The target is an RsmD family RNA methyltransferase from Clostridioides difficile.

Target sequence (possibly a single domain): MKVLFLNLDFKTAIDKLKLQNSKFDIIFMDPPYYKNMFIEAIEKIDNSNLLNEDGIIVVEHDTNDLFPDKICKLEKTRDKKYGNTTLTFYKMEA

Starting nanobody, numbered sequentially like the target: QVQLQESGGGLVQAGGSLRLSCAASGSGERVVARGWYRQAPGKLRELVAAIIGEFLTIYADSVKGRFTISRDNAKNTVYLQMNSLKAEDTAVYYCNALATTGSRQYQYWGQGTQVTVSS

Predicted structure:
């Protein structure tokens, strides 16, 4: 299982990974990102084909931030609330 | 840099339980994921369970419902509670940490602890 933890410099990191033809089972992002950066990163992940077939994107974010049901070809499959923090899951649509 | 030390392995009868521990030490890096992998003789190392970020837990299908990963942040320690053990769970179990510093990611491994399940 390959896991990618995306940091603040996600544009450069994603470009490099795309050139290496890298694929991941889980791509994880957490709170230094604000909502617009999360959405931008998810769009770039989809456009760069970084997910394996059953791969997921997981965003750990403030519960009060609402995320779209769909971003490009990625669908929100669930979310799970842990007090003030929520995990939101995206997967490629079938 | 992160150092990892496993403990709690041993010999156990099928149907029994063990708890593995993995203490982490070191500084200068943010540990963003902790997990357990295992390797049986003649097989590839496989994921058993992981905690990613604060709340995400992942389990291999073969251990779901029997194994539980947990952590104690005060002790900087991750646990694997293994219940209803089977012969196919026999393996060397490795703890793993994914850490970041700046824009770089590093993966660290413990030395491994043997788990042997007798029938």
């Amino acid at each position: 299982m390959k896991v990618l933890f995306l940091n603040l410099d996600f544009k450069t990191a994603i470009d490099k990974l795309k050139l290496q033809n890298s694929k991941f089972d889980i791509i994880f992002m957490d709170p230094p990102y604000y909502k617009n950066m999360f959405i931008e990163a998810i769009e770039k992940i989809d456009n760069s084909n970084l997910l394996n077939e059953d791969g997921i994107i997981v965003v750990e974010h403030d519960t009060n931030d609402l995320f779209p049901d769909k971003i490009c070809k990625l669908e929100k499959t669930r979310d799970k609330k842990y007090g003030n923090t929520t995990l939101t899951f995206y997967k490629m649509e079938a | 840099q992160v150092q990892l030390q496993e403990s709690g392995g041993g010999l156990v009868q099928a149907g029994g339980s063990l708890r593995l521990s993995c203490a982490a030490s070191g500084s200068g890096e943010r540990v963003v994921a902790r997990g357990w992998y295992r390797q049986a003789p003649g097989k590839l190392r496989e994921l058993v369970a992981a905690i990613i970020g604060e709340f995400l837990t992942i389990y291999a299908d073969s251990v779901k419902g029997r194994f539980t990963i947990s952590r104690d942040n005060a002790k900087n320690t991750v646990y694997l509670q293994m219940n209803s053990l089977k012969a196919e769970d026999t393996a060397v179990y490795y703890c793993n940490a994914l850490a970041t510093t700046g824009s770089r990611q590093y993966q660290y491994w413990g030395q491994g602890t043997q788990v042997t399940v007798s029938s």

All structures and binding effects described here are computed, and none is measured.

## Step 1: L56->Y

Is L56->Y, in the binder's CDR2, predicted to outperform the starting design?

Prediction: No, the two are on par. Leucine rests against the target's F28, V58, L87 and F89, and tyrosine keeps these contacts while adding I26. This hydrophobic patch seems to accept an aromatic ring without rewarding it. The starting sequence remains the working design.

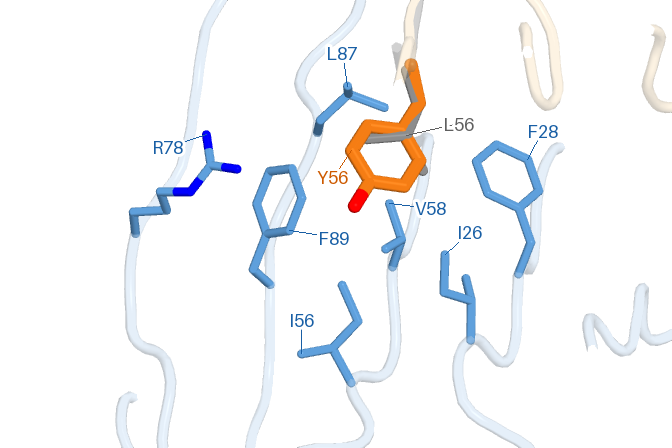
L56->Y is shown with the old side chain gray, the new one orange, and target residues including I26, F28, V58, L87 and F89 blue. These views use one predicted model apiece and draw its polar contacts as dashes; some don't hold up in repeat predictions, and the text doesn't count them.

## Step 2: R30->K

Should R30->K, in CDR1, be considered a downgrade?

Prediction: No, it is essentially a lateral move, and arginine stays. Arginine lies against target F5 and forms a salt bridge with target D30. Lysine keeps the charge but makes no lasting contact, which suggests that these interactions contribute little.

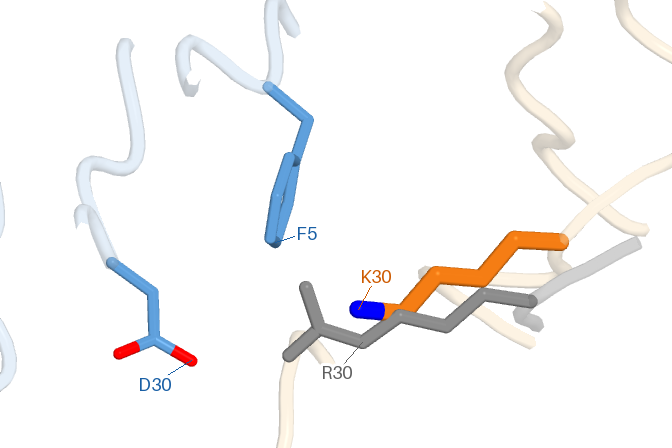
R30->K is shown with target F5 and D30.

## Step 3: G53->M/F55->K

How is modelled binding affected by G53->M/F55->K in CDR2?

Prediction: Negatively, so the pair is dropped. Binder G53 grazes target F28 and E60, while binder F55 sits against target Y82, T85 and L87. The variant cannot be placed reliably on the target. Crowding at 53 or the loss of aromatic packing at 55 could each be responsible.

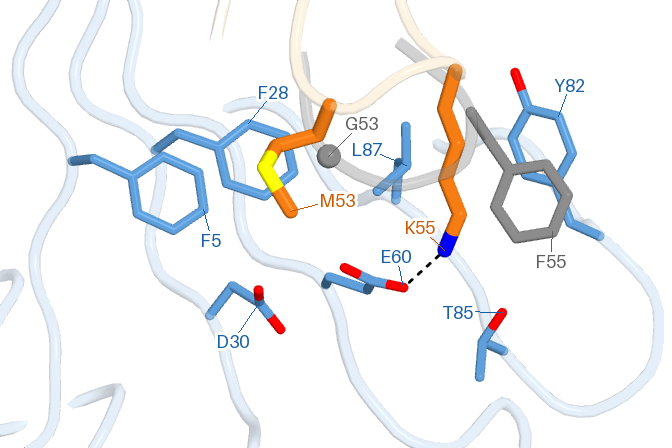
G53->M/F55->K is shown with target residues including F28, E60, Y82, T85 and L87.

## Step 4: I52->L

Is the nanobody expected to bind less or more avidly with I52->L in CDR2?

Prediction: More avidly, and this becomes the working design. Isoleucine contacts target V3, I26 and F28, whereas leucine keeps only V3 and F28. Elsewhere, binder F55 gains a backbone hydrogen bond to target E60 and leaves target L87, and binder L98 meets target F5. Moving the side chain's branch outward may let the loops settle more favorably.

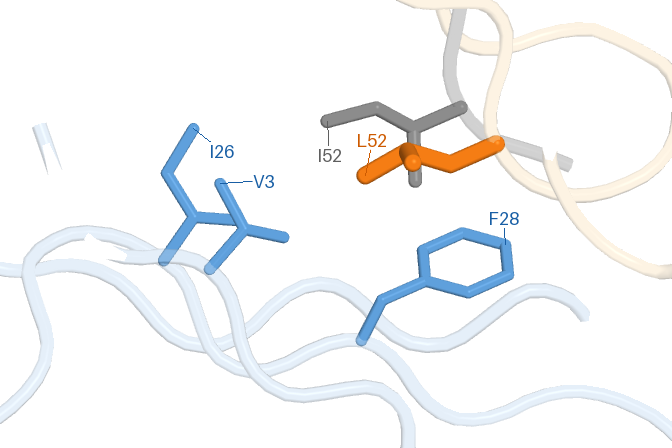
I52->L is shown with target V3, I26 and F28.

## Step 5: G53->L

Is G53->L, in CDR2, predicted to outperform the working design?

Prediction: No, it underperforms by a wide margin, and glycine stays. Glycine lies just within reach of target F5, F28, D30 and E60, and with leucine no dependable binding arrangement emerges. There is probably too little room for a bulky side chain, or the loop needs glycine's backbone freedom.

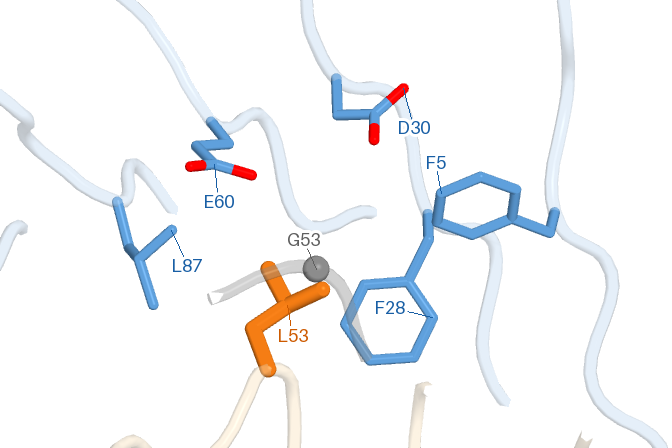
G53->L is shown with target F5, F28, D30, E60 and L87.

## Step 6: A33->Q

Does A33->Q, in CDR1, count as a downgrade?

Prediction: No, it is an upgrade, and it joins the working design. Alanine has no consistent contact, and glutamine only brushes target F5. Binder R30 also gains a hydrogen bond to the backbone of target P31. With so little direct contact, the benefit may come from how CDR1 is positioned.

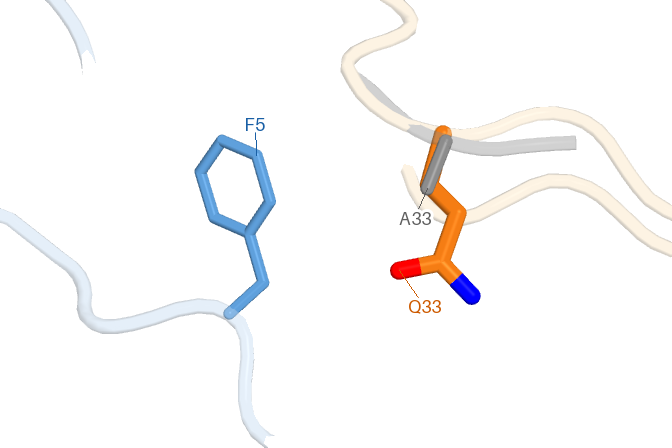
A33->Q is shown with target F5.

## Step 7: I58->E

How does I58->E, in CDR2, affect computed binding?

Prediction: Very negatively, so isoleucine is kept. Both side chains lie against target I26, but glutamate brings a charge to a hydrophobic surface, probably at the cost of shedding water. The binder also loses the hydrogen bonds from R30 to target P31 and from F55 to target E60, along with the contact of Q105 with target N7.

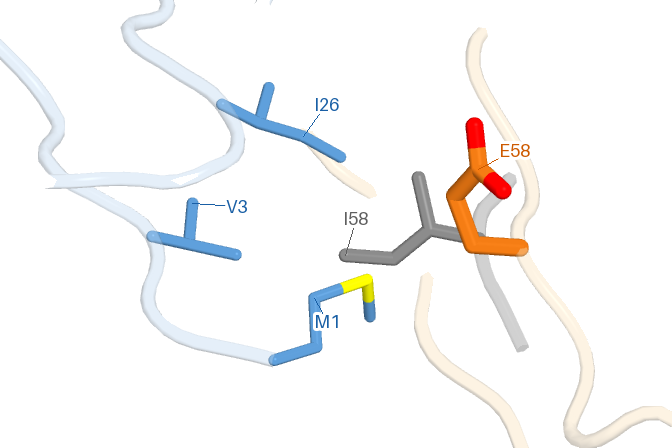
I58->E is shown with target M1, V3 and I26.

## Step 8: R30->H

Is binding expected to be less or more avid with R30->H in CDR1?

Prediction: About equally avid, and the working design is unchanged. Histidine finds no stable partner, giving up arginine's salt bridge to target D30 and its hydrogen bond to the backbone of target P31. As with lysine, the loss seems cheap, perhaps because water can satisfy these polar groups.

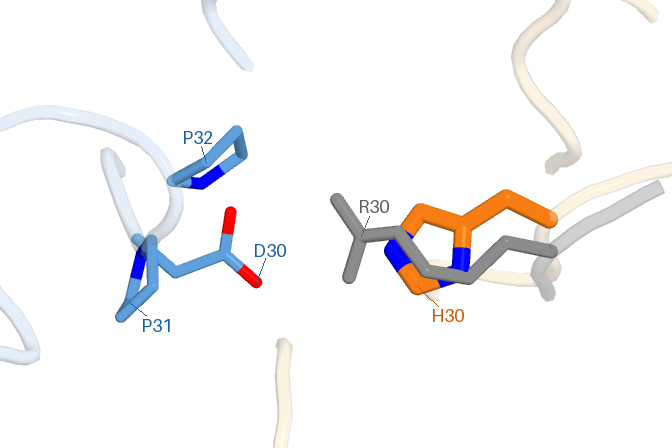
R30->H is shown with target D30, P31 and P32.

## Step 9: E54->N

Is E54->N, in CDR2, predicted to outperform the working design?

Prediction: No, performance is on par, and glutamate stays. Asparagine keeps this position's backbone hydrogen bond to target E60 and adds side-chain hydrogen bonding and packing there. However, binder R30 and F55 lose their hydrogen bonds to target P31 and E60, respectively, so the gains and losses may cancel.

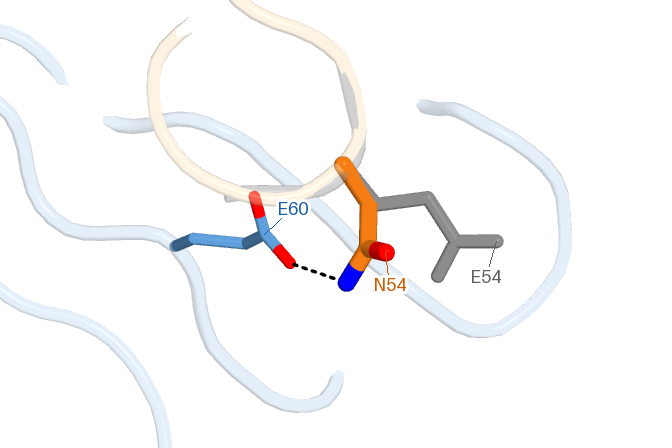
E54->N is shown with target E60.

## Step 10: L56->I

Should L56->I, in CDR2, be regarded as a downgrade?

Prediction: Yes, a large one, and it is discarded. Leucine nestles among target F28, V58, L87 and F89, while the isoleucine variant finds no convincing fit. Since the larger tyrosine is tolerated in step 1, the likely problem is shape: isoleucine branches right beside the backbone.

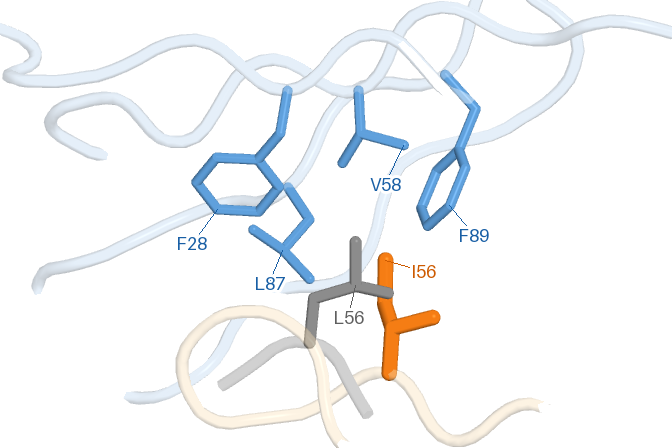
L56->I is shown with target F28, V58, L87 and F89.

## Step 11: L56->K

How is modelled binding affected by L56->K at the same position?

Prediction: Very negatively, and leucine again stays. Its packing against target F28, V58, L87 and F89 gives way to an uncertain placement of the nanobody. Lysine is unbranched, but it would presumably bury a charge among these nonpolar side chains.

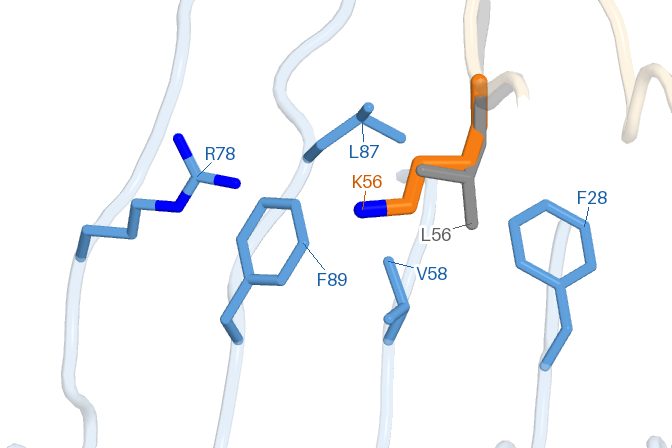
L56->K is laid onto the earlier design's pose, with target F28, V58, R78, L87 and F89.

## Step 12: S103->G

Is the nanobody expected to bind less or more avidly with S103->G in CDR3?

Prediction: About equally avidly, so the substitution is not adopted. Serine hydrogen bonds to target N7 through its backbone, and glycine does the same. The hydroxyl side chain therefore appears dispensable.

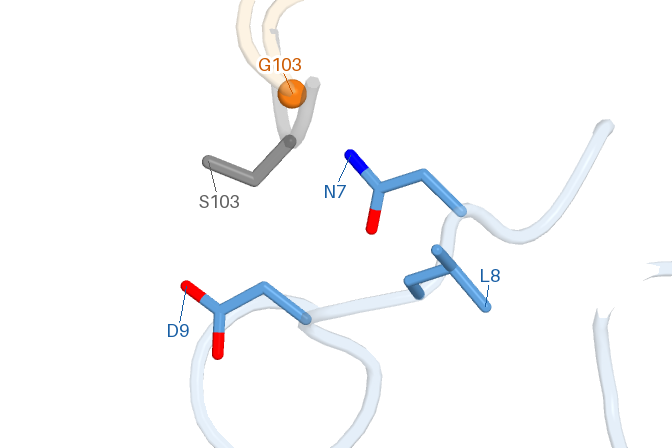
S103->G is shown with target N7, L8 and D9.

## Step 13: Q33->M/S103->G

Is Q33->M/S103->G, spanning CDR1 and CDR3, predicted to outperform the working design?

Prediction: No, it underperforms and is set aside. Methionine grazes target V3 where glutamine brushes target F5, and binder position 103 loses its backbone hydrogen bond to target N7. Because S103->G alone is neutral, the methionine is the likely cause, either by itself or in combination with the more flexible glycine.

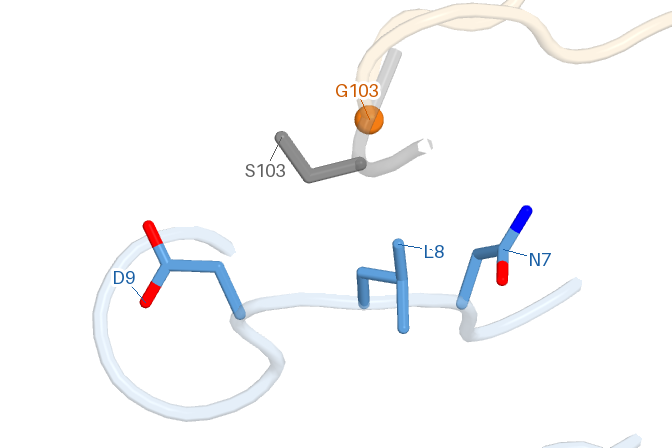
The S103->G substitution of this pair is shown with target N7, L8 and D9.

## Step 14: V32->K

Does V32->K, in CDR1, amount to a downgrade?

Prediction: No, it is a sideways move, and valine stays. Lysine preserves valine's contact with target F5 and adds a salt bridge to target D30 and a hydrogen bond to the backbone of target P31. Binder R30 loses its own bond to that backbone, so lysine may largely be taking over a role already filled.

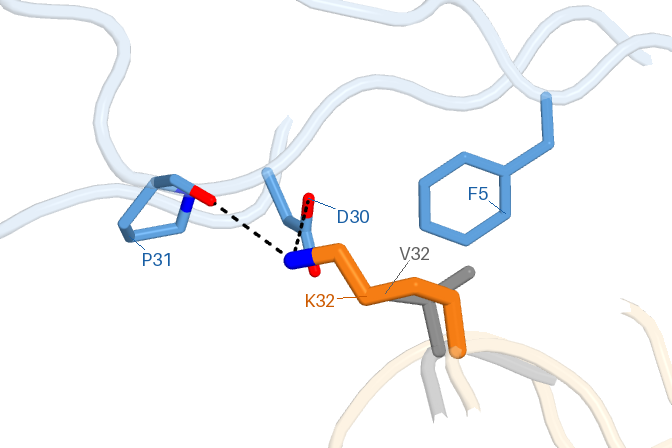
V32->K is shown with target F5, D30 and P31.

## Step 15: E54->K/Q105->N

How does E54->K/Q105->N, spanning CDR2 and CDR3, affect computed binding?

Prediction: Positively, and both substitutions enter the working design. Lysine retains the backbone hydrogen bond to target E60 and now lies against that acidic residue, offering a complementary charge. The shorter asparagine keeps glutamine's hydrogen bond to the backbone of target F5 but no longer touches target N7.

Nearby, binder T100 gains contact with target F5, and binder G102 forms a backbone-to-backbone hydrogen bond with target L8. Better charge matching and a closer CDR3 fit are both plausible, but neither substitution is tested alone, so neither can take the credit.

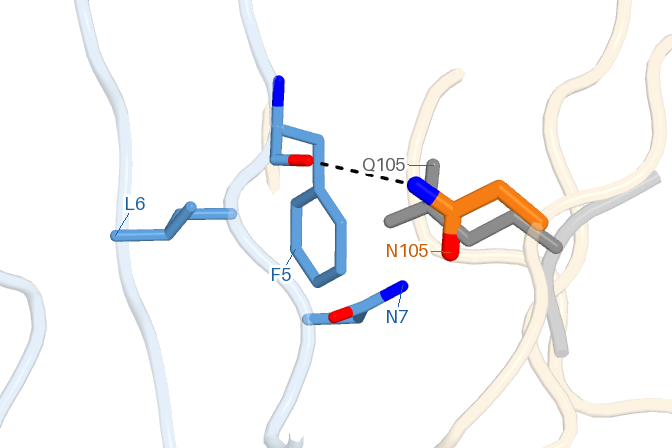
The Q105->N substitution of this pair is shown with target F5, L6 and N7.

## Step 16: G53->P

Is binding expected to be less or more avid with G53->P in CDR2?

Prediction: Far less avid, so glycine remains. Glycine skims target F28, D30 and E60, whereas the proline variant has no well-defined position on the target. Proline adds bulk, restricts the backbone and removes its amide hydrogen. Like the methionine and leucine variants, it suggests a need for glycine's small size or flexibility.

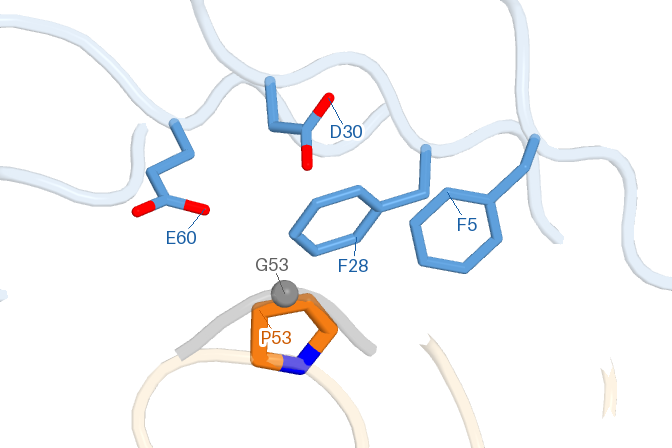
G53->P is shown with target F5, F28, D30 and E60.

## The final design

Which design comes out best overall?

Prediction: The one carrying A33->Q/I52->L/E54->K/Q105->N. It is predicted to be far better than the start, although its modelled interface is only moderately certain.

Final sequence: QVQLQESGGGLVQAGGSLRLSCAASGSGERVVQRGWYRQAPGKLRELVAAILGKFLTIYADSVKGRFTISRDNAKNTVYLQMNSLKAEDTAVYYCNALATTGSRNYQYWGQGTQVTVSS

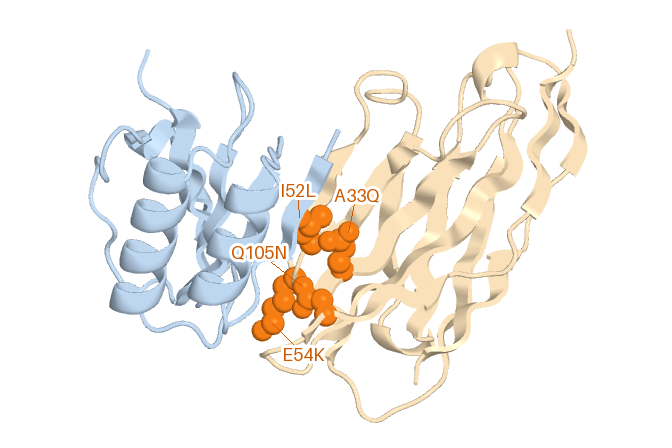
The final complex is shown with the target pale blue, the binder pale orange, and side chains that differ from the start as orange spheres.

What does this target want from a binder?

The predictions favor a CDR2 that lays well-shaped hydrophobic side chains on the target's strands. Binder L52 meets target F28, binder L56 covers target F28, V58, L87 and F89, and binder I58 rests on target V3 and I26. Binder F55 adds a ring against target Y82 and T85, though it is never changed alone. Glycine is preferred at binder position 53, next to the backbones of K54 and F55, which hydrogen bond to target E60.

Around target F5, the favored design packs with binder V32, L98 and T100, while CDR3 hydrogen bonds to target F5, N7 and L8. Glutamine at binder position 33 helps, as does K54 paired with N105. Binder positions 30 and 103 tolerate the single substitutions tried, and extra polar contacts from position 32 bring no clear gain. The predictions argue against bulk or proline at binder position 53, isoleucine or lysine at 56, and a negative charge at 58.